# Fitting an antibody to the strands of an Enterococcus DUF4265 protein

This site on the DUF4265 domain-containing protein from Enterococcus poses a problem of mixed chemistry. Its strands set hydrophobic side chains among acidic and basic ones, so an antibody has to cover the greasy patches while accommodating charges of both signs.

The target sequence is: MLRYENYKLLRVKISCAKLEKNIYRNIAFPMGIKNFEILKILQESIPESIILCYQEEKVIFVCDDIEKSMGRIEGLIDKYWIDGLEYVIEVNEKNKEYNPVLVICKYDTDKNELLKSMESIISSDKKIIIDELADCWMLKKEYCSILLS

The starting antibody Fv is: VH: DVQLQESGPSLVKPSQTLSLTCSVTGDSIGFSPRSWIRKFPGNRLEYMGYVAYNGTAYYNPSLKSRISITRDTSKNQYYLDLNSVTTEDTATYYCANGGPFYWGQGTLVTVSA VL: DIVLTQSPATLSVTPGNSVSLSCRASQSVDYLLHWYQQKSHESPRLLIKYIKIRVSGIPSRFRGRGRGTRFRLSINSVETEDFGMYFCQQQEFFPPTFGGGTKLEIK

Structure prediction before any mutation:
């Protein structure tokens, strides 16, 4: 069964001299972590790049109850971050005004299981549309606990 | 909630420097980069530039070396200087936050002899 | 710079009818396309971000759609408070750029 947690997502614009252009890096973390703390971790993850600006979004993290913390740490990015996906979820319901919502999940989350989970929570008369929007980096759970304390 | 308020002169003579201040309340300027945008007569909008998280400023190439955007995190303010103005710089000037998403009320600056 | 072309320049409509505003980008701006409303003597107001996400407090009669280079803003059953200027804006490339606007006016 999937769980839902309140997260923040920063769309961070980064100057990368090697690419000779600016790119966006989306990062996501629990709502209670302060932006300056997460940006410090991001800067440590990309020491040759310059953080230019960011904008904040409120998002919902959809996660499995089963913790998987397996894998080797390789480089500064993998020390702090795991890969995630950002979706826009729309609910079409008669006589109701729903604003689309931003949802994030781990990269390996099955889109069909996500859809089924959302449908099971919502009334049978509703249509749910899930569109993939962007990739993101999600803060590893061990660092979430440290920064929330 | 974040609030943005522009201040500065409403009239500037040609060849002088236009200087504006954006005062920010409800957020710390040192953690969020801020921008300047202007609206010309005739409804054309131009993004002028922003000051980045690390304090470095980035400018629209159309303004080249005429523009300077700086900040003072202790006053929670950031600033626009536009040098060598002409009547073509007459516009409503806005400070803004986000992509830009949130705008101040704007201040009309007229460049006239 | 990325050119955003909005059409029509002016759109006259009787309240109660529906309209659709067009924004076309000179190259793909991915999902980083936003819509603003500006009424006389007011600052631009963000209506829709990331193509189709309404900002809090924006009525559901405003709907965005599109992808890549072609975008539309729909207003179902236009109300009198909806008249004003509408701008699209891209955030993918620096500098961010704005469309020339569509004026929505009473017929």
């Amino acid at each position: 069964m999937l769980r839902y947690e309140n997260y923040k997502l920063l769309r961070v614009k980064i100057s990368c001299a090697k690419l000779e252009k600016n790119i966006y890096r989306n990062i996501a973390f629990p709502m209670g972590i302060k932006n300056f703390e997460i940006l410090k971790i991001l800067q440590e993850s990309i020491p040759e790049s310059i953080i230019l600006c960011y904008q904040e979004e409120k998002v919902i993290f959809v996660c499995d109850d089963i913790e998987k913390s397996m894998g080797r740490i390789e480089g500064l990015i993998d020390k702090y971050w795991i890969d995630g996906l950002e979706y826009v979820i729309e609910v079409n319901e008669k006589n109701k005004e729903y604003n689309p919502v931003l949802v994030i999940c781990k990269y390996d989350t099955d889109k069909n299981e996500l859809l089924k989970s959302m449908e099971s929570i919502i009334s049978s008369d509703k249509k749910i549309i899930i569109d993939e929007l962007a990739d993101c980096w999600m803060l590893k759970k061990e660092y979430c606990s440290i920064l929330l304390s | 909630d974040v609030q943005l308020q522009e201040s500065g002169p409403s009239l500037v003579k040609p060849s002088q420097t236009l200087s504006l201040t954006c005062s920010v309340t409800g957020d710390s300027i040192g953690f969020s980069p801020r921008s300047w945008i202007r609206k010309f007569p005739g409804n054309r909008l131009e993004y002028m530039g922003y000051v980045a998280y690390n304090g470095t400023a980035y400018y629209n190439p159309s303004l080249k070396s005429r523009i300077s955007i700086t900040r003072d995190t202790s006053k929670n303010q950031y600033y626009l200087d536009l040098n060598s103005v002409t009547t073509e710089d007459t516009a409503t000037y806005y400070c803004a936050n986000g992509g830009p998403f949130y705008w101040g009320q704007g201040t009309l600056v007229t460049v006239s002899a | 710079d990325i050119v955003l072309t909005q059409s029509p320049a002016t759109l006259s409509v009787t309240p109660g009818n529906s309209v659709s505003l067009s924004c076309r980008a000179s190259q793909s701006v991915d999902y980083l396309l936003h819509w603003y409303q500006q009424k006389s003597h007011e600052s631009p107001r963000l209506l829709i971000k990331y193509i189709k996400i309404r900002v809090s407090g924006i009525p559901s009669r405003f709907r965005g759609r599109g992808r890549g280079t072609r975008f539309r803003l729909s207003i179902n059953s236009v109300e009198t408070e909806d008249f004003g200027m509408y701008f699209c804006q891209q955030q993918e490339f620096f500098p961010p750029t704005f469309g020339g606007g569509t004026k929505l006016e009473i017929k």

All structures and binding outcomes here come from computation, not experiment. Numbering runs sequentially along each chain rather than following an antibody scheme.

## The light-chain loops over the strands

Versus the starting design, light-chain Y31R is predicted to bind far worse. The tyrosine, in CDR-L1, lies against target Arg11, Leu133 and Ala134 and hydrogen-bonds to Asn26. The mutant cannot be placed reliably on the target, so the reason is an inference: it gives up a well-seated ring and probably brings a positive charge close to Arg11.

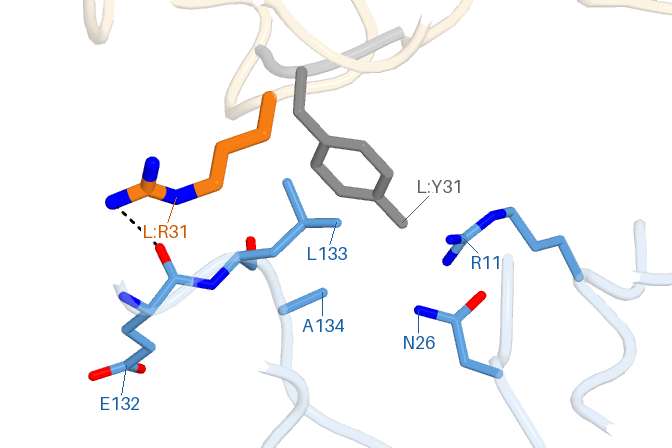
Light-chain Y31R is shown near target Arg11, Asn26 and Leu133, with the old side chain gray, the new one orange and target residues blue. Each close-up shows one of several predicted models, with close polar atoms joined by dashes; the text goes by what most predictions agree on, which may be fewer bonds.

Basically, heavy-chain Y50H and G99R with light-chain I53L push predicted binding sharply downward. Originally, heavy-chain Tyr50 grazes target Leu52 and Cys53, heavy-chain Gly99 just reaches Gln55, and light-chain Ile53 rests on Val88 and Leu102. Again no dependable arrangement emerges. An arginine may not fit where CDR-H3 has a glycine, but any of these changes could be responsible. The starting design stays.

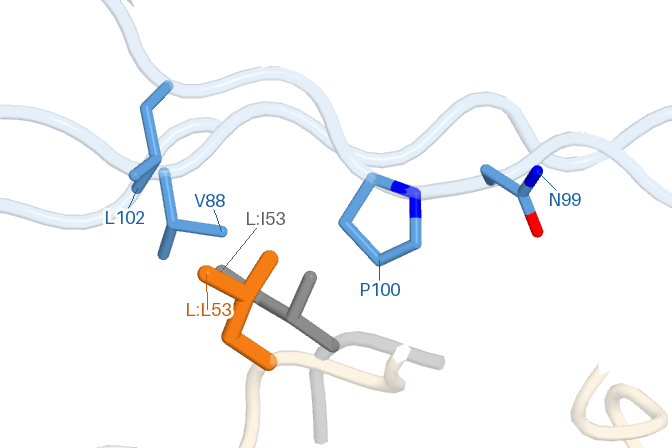
Light-chain I53L is shown with target Val88, Pro100 and Leu102.

## Around target Lys13 and Tyr24

The heavy-chain Y50F change seems to help predicted binding, and it is carried forward. Without its hydroxyl, this CDR-H2 ring still brushes target Cys53 but no longer Leu52. Elsewhere, light-chain Arg63 gains a salt bridge to target Glu97, and light-chain Arg67 settles against Leu133. The hydroxyl may be costly to bury, though the local contacts do not really explain the gain.

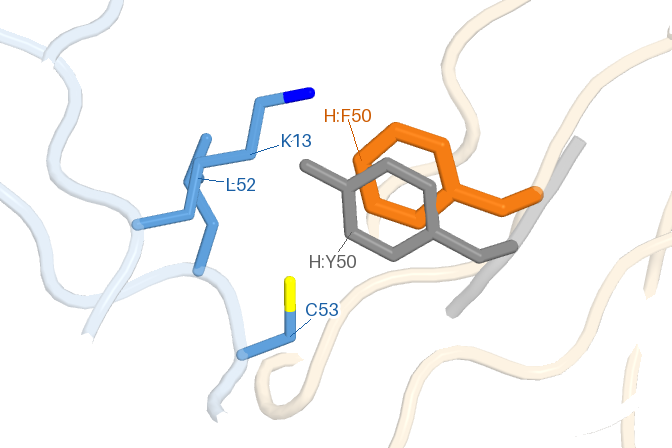
Heavy-chain Y50F is shown with target Lys13, Leu52 and Cys53.

From what the model says, light-chain F94D likely enhances binding by a large margin, and it joins the best design so far. The phenylalanine in CDR-L3 hardly engages target Lys13, whereas the aspartate forms a salt bridge with it and a hydrogen bond to Asn22. Heavy-chain Phe50 also comes to lie against that lysine. A short carboxylate apparently gives this polar corner partners that a hydrophobic ring cannot.

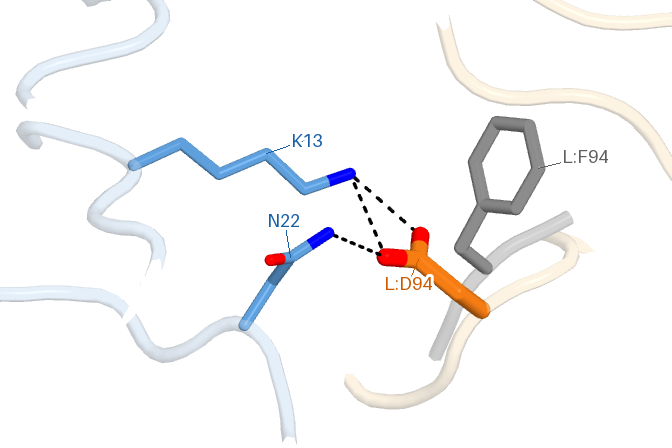
Light-chain F94D is shown with target Lys13 and Asn22.

Heavy-chain Y58H in CDR-H2, together with light-chain Q91I and E92L in CDR-L3, strengthens predicted binding, and all three are kept. Light-chain Ile91 gives up the glutamine's hydrogen bonds to target Tyr24 and Gln55 but stays against the Tyr24 ring. Light-chain Leu92 skims target Asn22 and Tyr24, where the glutamate has no lasting contact, and heavy-chain residue 58 shifts its faint contact from Asn22 to Leu52.

Farther away, light-chain Arg54 gains target Glu90 and Pro100, while other contacts go, including the bridge from light-chain Lys52 to Glu90. Nonpolar neighbours may suit target Tyr24, but no single change can take the credit.

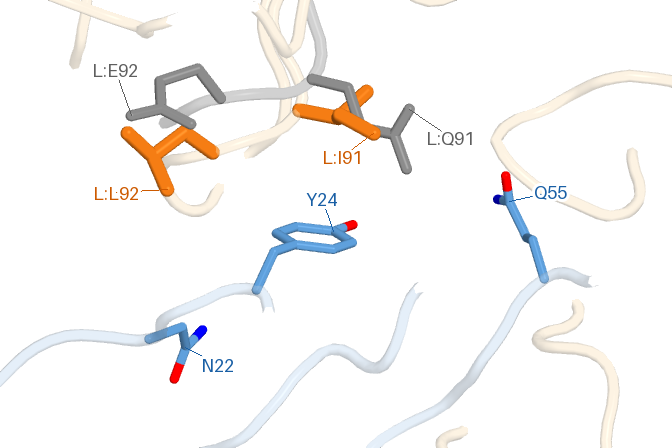
Light-chain Q91I and E92L are shown with target Asn22, Tyr24 and Gln55.

## The strand from target Leu52 to Tyr54

Following heavy-chain Y53L with light-chain Y50Q and L92S, the modelled complex shows severely impaired binding, and the mutant is dropped. Heavy-chain Leu53 keeps the backbone hydrogen bond to target Leu52 and adds packing along that strand. However, light-chain residue 50 trades its packing against target Arg11 for a hydrogen bond to Glu57, and light-chain Ser92 loses the leucine's light touch. Light-chain Arg54 also lets go of Glu90 and Pro100. These losses plausibly outweigh the new packing.

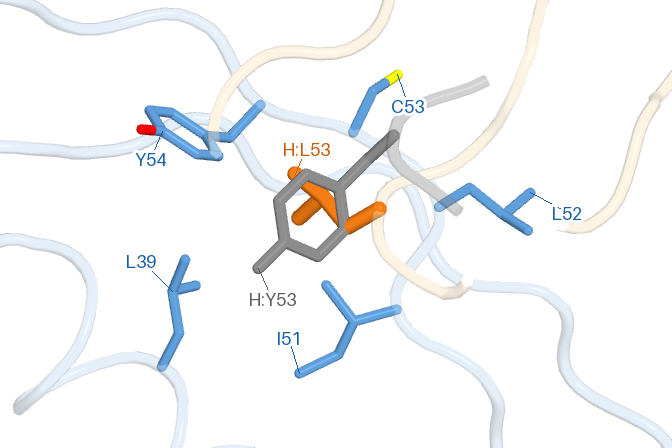
Heavy-chain Y53L is shown with target Leu52, Cys53 and Tyr54.

Versus the best design so far, heavy-chain P33V is predicted to bind about equally well, so the proline stays. Both side chains sit against target Cys53, suggesting that either small nonpolar residue serves this CDR-H1 position. Extra contacts from heavy-chain Tyr53 to target Leu39 and Tyr54 bring no clear benefit.

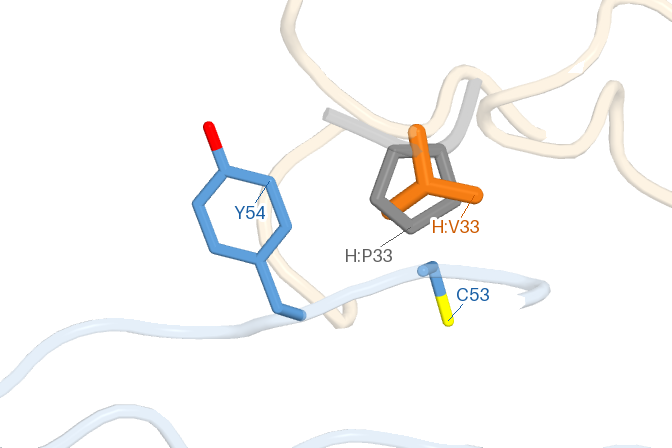
Heavy-chain P33V is shown with target Cys53 and Tyr54.

## The acidic patch and the heavy-chain aromatics

Basically, heavy-chain F101L with light-chain L32A and K52F pushes computed binding downward, and none is retained. In CDR-L2, light-chain Phe52 still covers target Val88 and Asp131 and reaches Leu133, but it cannot make the lysine's salt bridge to Asp131. Heavy-chain residue 101 loses target Gln55, while light-chain residues 32 and 91 both stop packing against Tyr24. The cost could lie at any of these places.

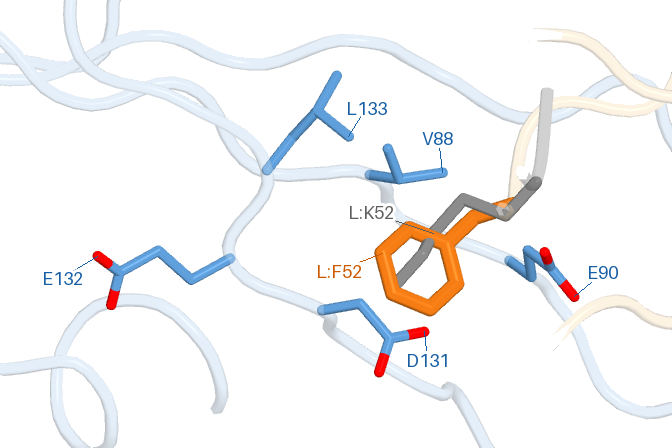
Light-chain K52F is shown with target Val88, Asp131 and Leu133.

The light-chain K52L, I91H and L92E changes together seem to do nothing much to predicted binding, and are not adopted. Light-chain Leu52 keeps the packing but loses the bridge to target Asp131. Light-chain His91 holds on to target Tyr24, and light-chain Glu92 now pairs with Lys21. Either the new salt bridge compensates, or the old one matters less than it appears to.

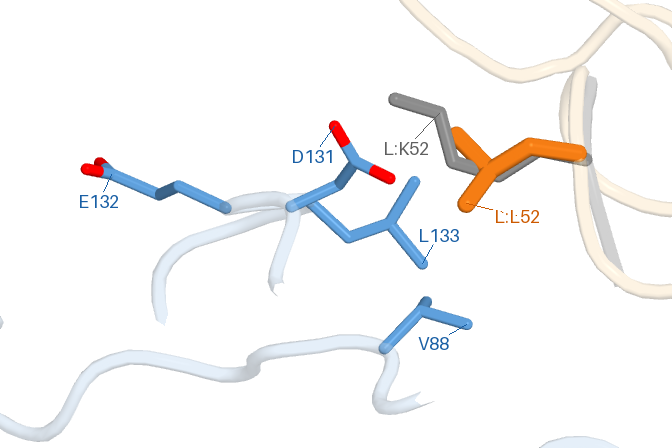
Light-chain K52L is shown with target Val88 and Asp131.

From what the model says, heavy-chain Y53F and F101N with light-chain K52R likely diminish binding, so the best design so far stands. The arginine bridges to both target Glu90 and Asp131, though it leaves Val88, and heavy-chain Phe53 keeps the backbone bond to Leu52. Heavy-chain Asn101 loses target Gln55, and light-chain Ile91 again comes off Tyr24. Both mutants that replace heavy-chain Phe101 share these losses, hinting that its ring supports the neighbouring packing, although neither isolates it.

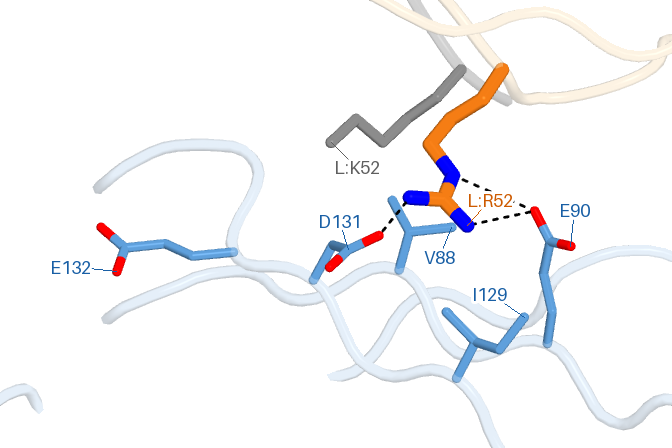
Light-chain K52R is shown with target Val88, Glu90 and Asp131.

In CDR-H1, heavy-chain F31A leaves predicted binding essentially as is, and the phenylalanine remains. Alanine still meets target Tyr54, so the large ring probably contributes little there.

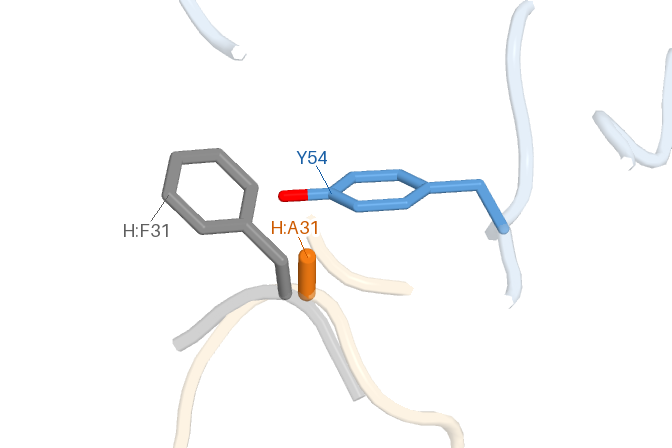
Heavy-chain F31A is shown with target Tyr54.

Following heavy-chain Y53S and G99S with light-chain K52H, the complex shows impaired binding in the prediction, and the mutant is set aside. Heavy-chain Ser53 loses the backbone hydrogen bond to target Leu52 that tyrosine, leucine and phenylalanine all maintain, so a larger side chain may help position the backbone. Light-chain His52 keeps its packing without the bridge to target Asp131, and heavy-chain Ser99, like glycine, only grazes Gln55. Their separate effects are unresolved.

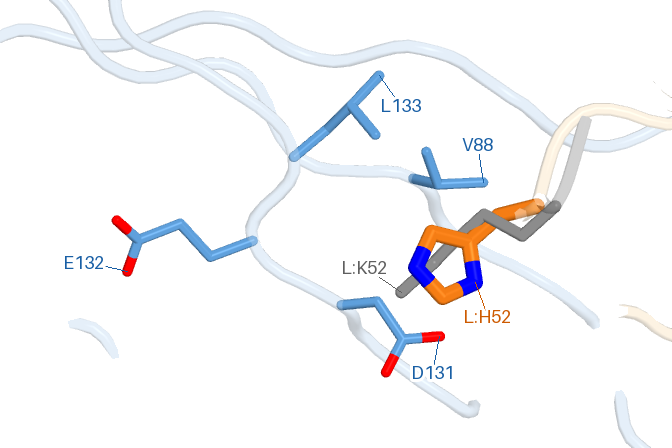
Light-chain K52H is shown with target Val88 and Asp131.

## Beside target Arg11

Versus the best design so far, light-chain Y50V is expected to bind worse and is not kept. Valine in this CDR-L2 position still touches target Arg11, and new hydrogen bonds appear elsewhere, so the contacts alone do not explain the decline. Probably a flat ring covers the arginine's guanidinium group better than a short, branched side chain does.

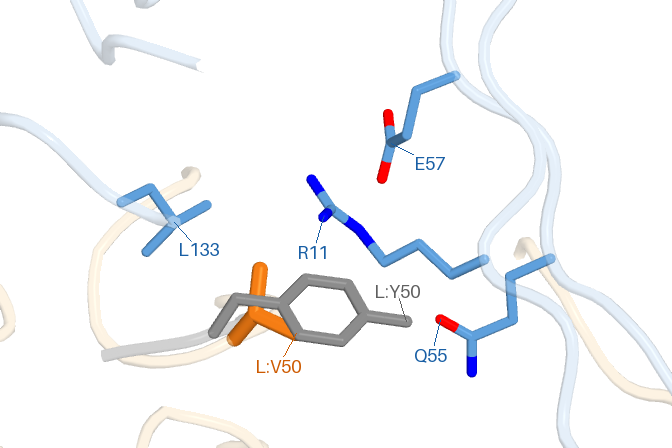
Light-chain Y50V is shown with target Arg11, Gln55 and Glu57.

Basically, light-chain Y50D pushes predicted binding steeply downward, and the tyrosine stays. The aspartate keeps contact with target Arg11 and even forms a salt bridge, but it also sits close to the like charge of Glu57. Light-chain Arg54 loses its bridge to target Glu90, and light-chain Ser60 its hydrogen bonds to Glu97. Repulsion added to the loss of the ring could explain why this costs more than valine.

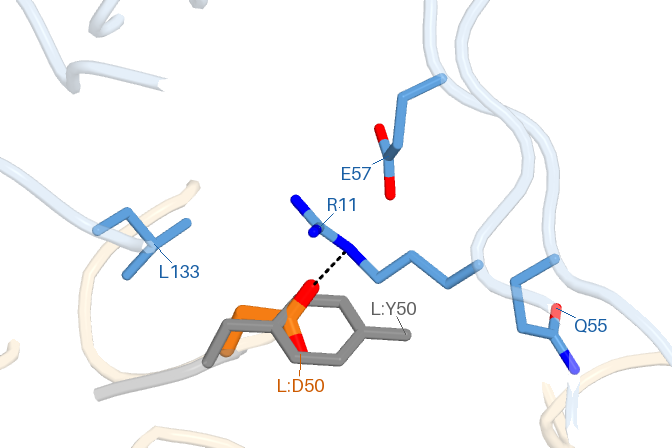
Light-chain Y50D is shown with target Arg11, Gln55 and Glu57.

## The interface as a whole

The best design overall carries heavy-chain Y50F and Y58H with light-chain Q91I, E92L and F94D. It is predicted to bind far better than the start, and its interface is modelled with confidence.

Its sequence is: VH: DVQLQESGPSLVKPSQTLSLTCSVTGDSIGFSPRSWIRKFPGNRLEYMGFVAYNGTAHYNPSLKSRISITRDTSKNQYYLDLNSVTTEDTATYYCANGGPFYWGQGTLVTVSA VL: DIVLTQSPATLSVTPGNSVSLSCRASQSVDYLLHWYQQKSHESPRLLIKYIKIRVSGIPSRFRGRGRGTRFRLSINSVETEDFGMYFCQQILFDPPTFGGGTKLEIK

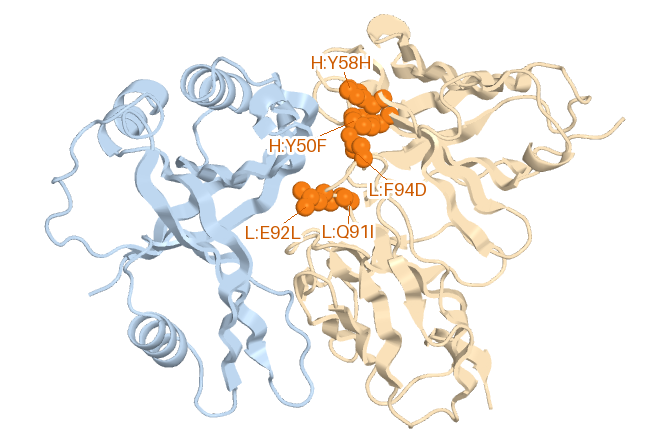
The whole final complex is shown with the target pale blue, the antibody pale orange and the side chains that differ from the start as orange spheres.

On the light chain, the predictions favor tyrosines at positions 31 and 50, near target Arg11, and an aspartate at 94 facing Lys13 and Asn22. On the heavy chain, they favor phenylalanine over tyrosine at 50. Single changes support each of these preferences.

With less certainty, they favor nonpolar light-chain residues at 32 and 91 against target Tyr24, and at 53 against Val88 and Leu102. Basic light-chain residues at 49, 52, 54 and 63 meet target Glu57, Asp131 and Glu90, although the charge at 52 can go in at least one combination. The heavy chain appears best served by a bulky residue at 53 and phenylalanine at 101, while it tolerates alanine at 31 and valine at 33.

The predictions argue against arginine at light-chain 31, against shrinking the ring at light-chain 50, and against adding a charge to pair with one target residue when a like charge lies next to it.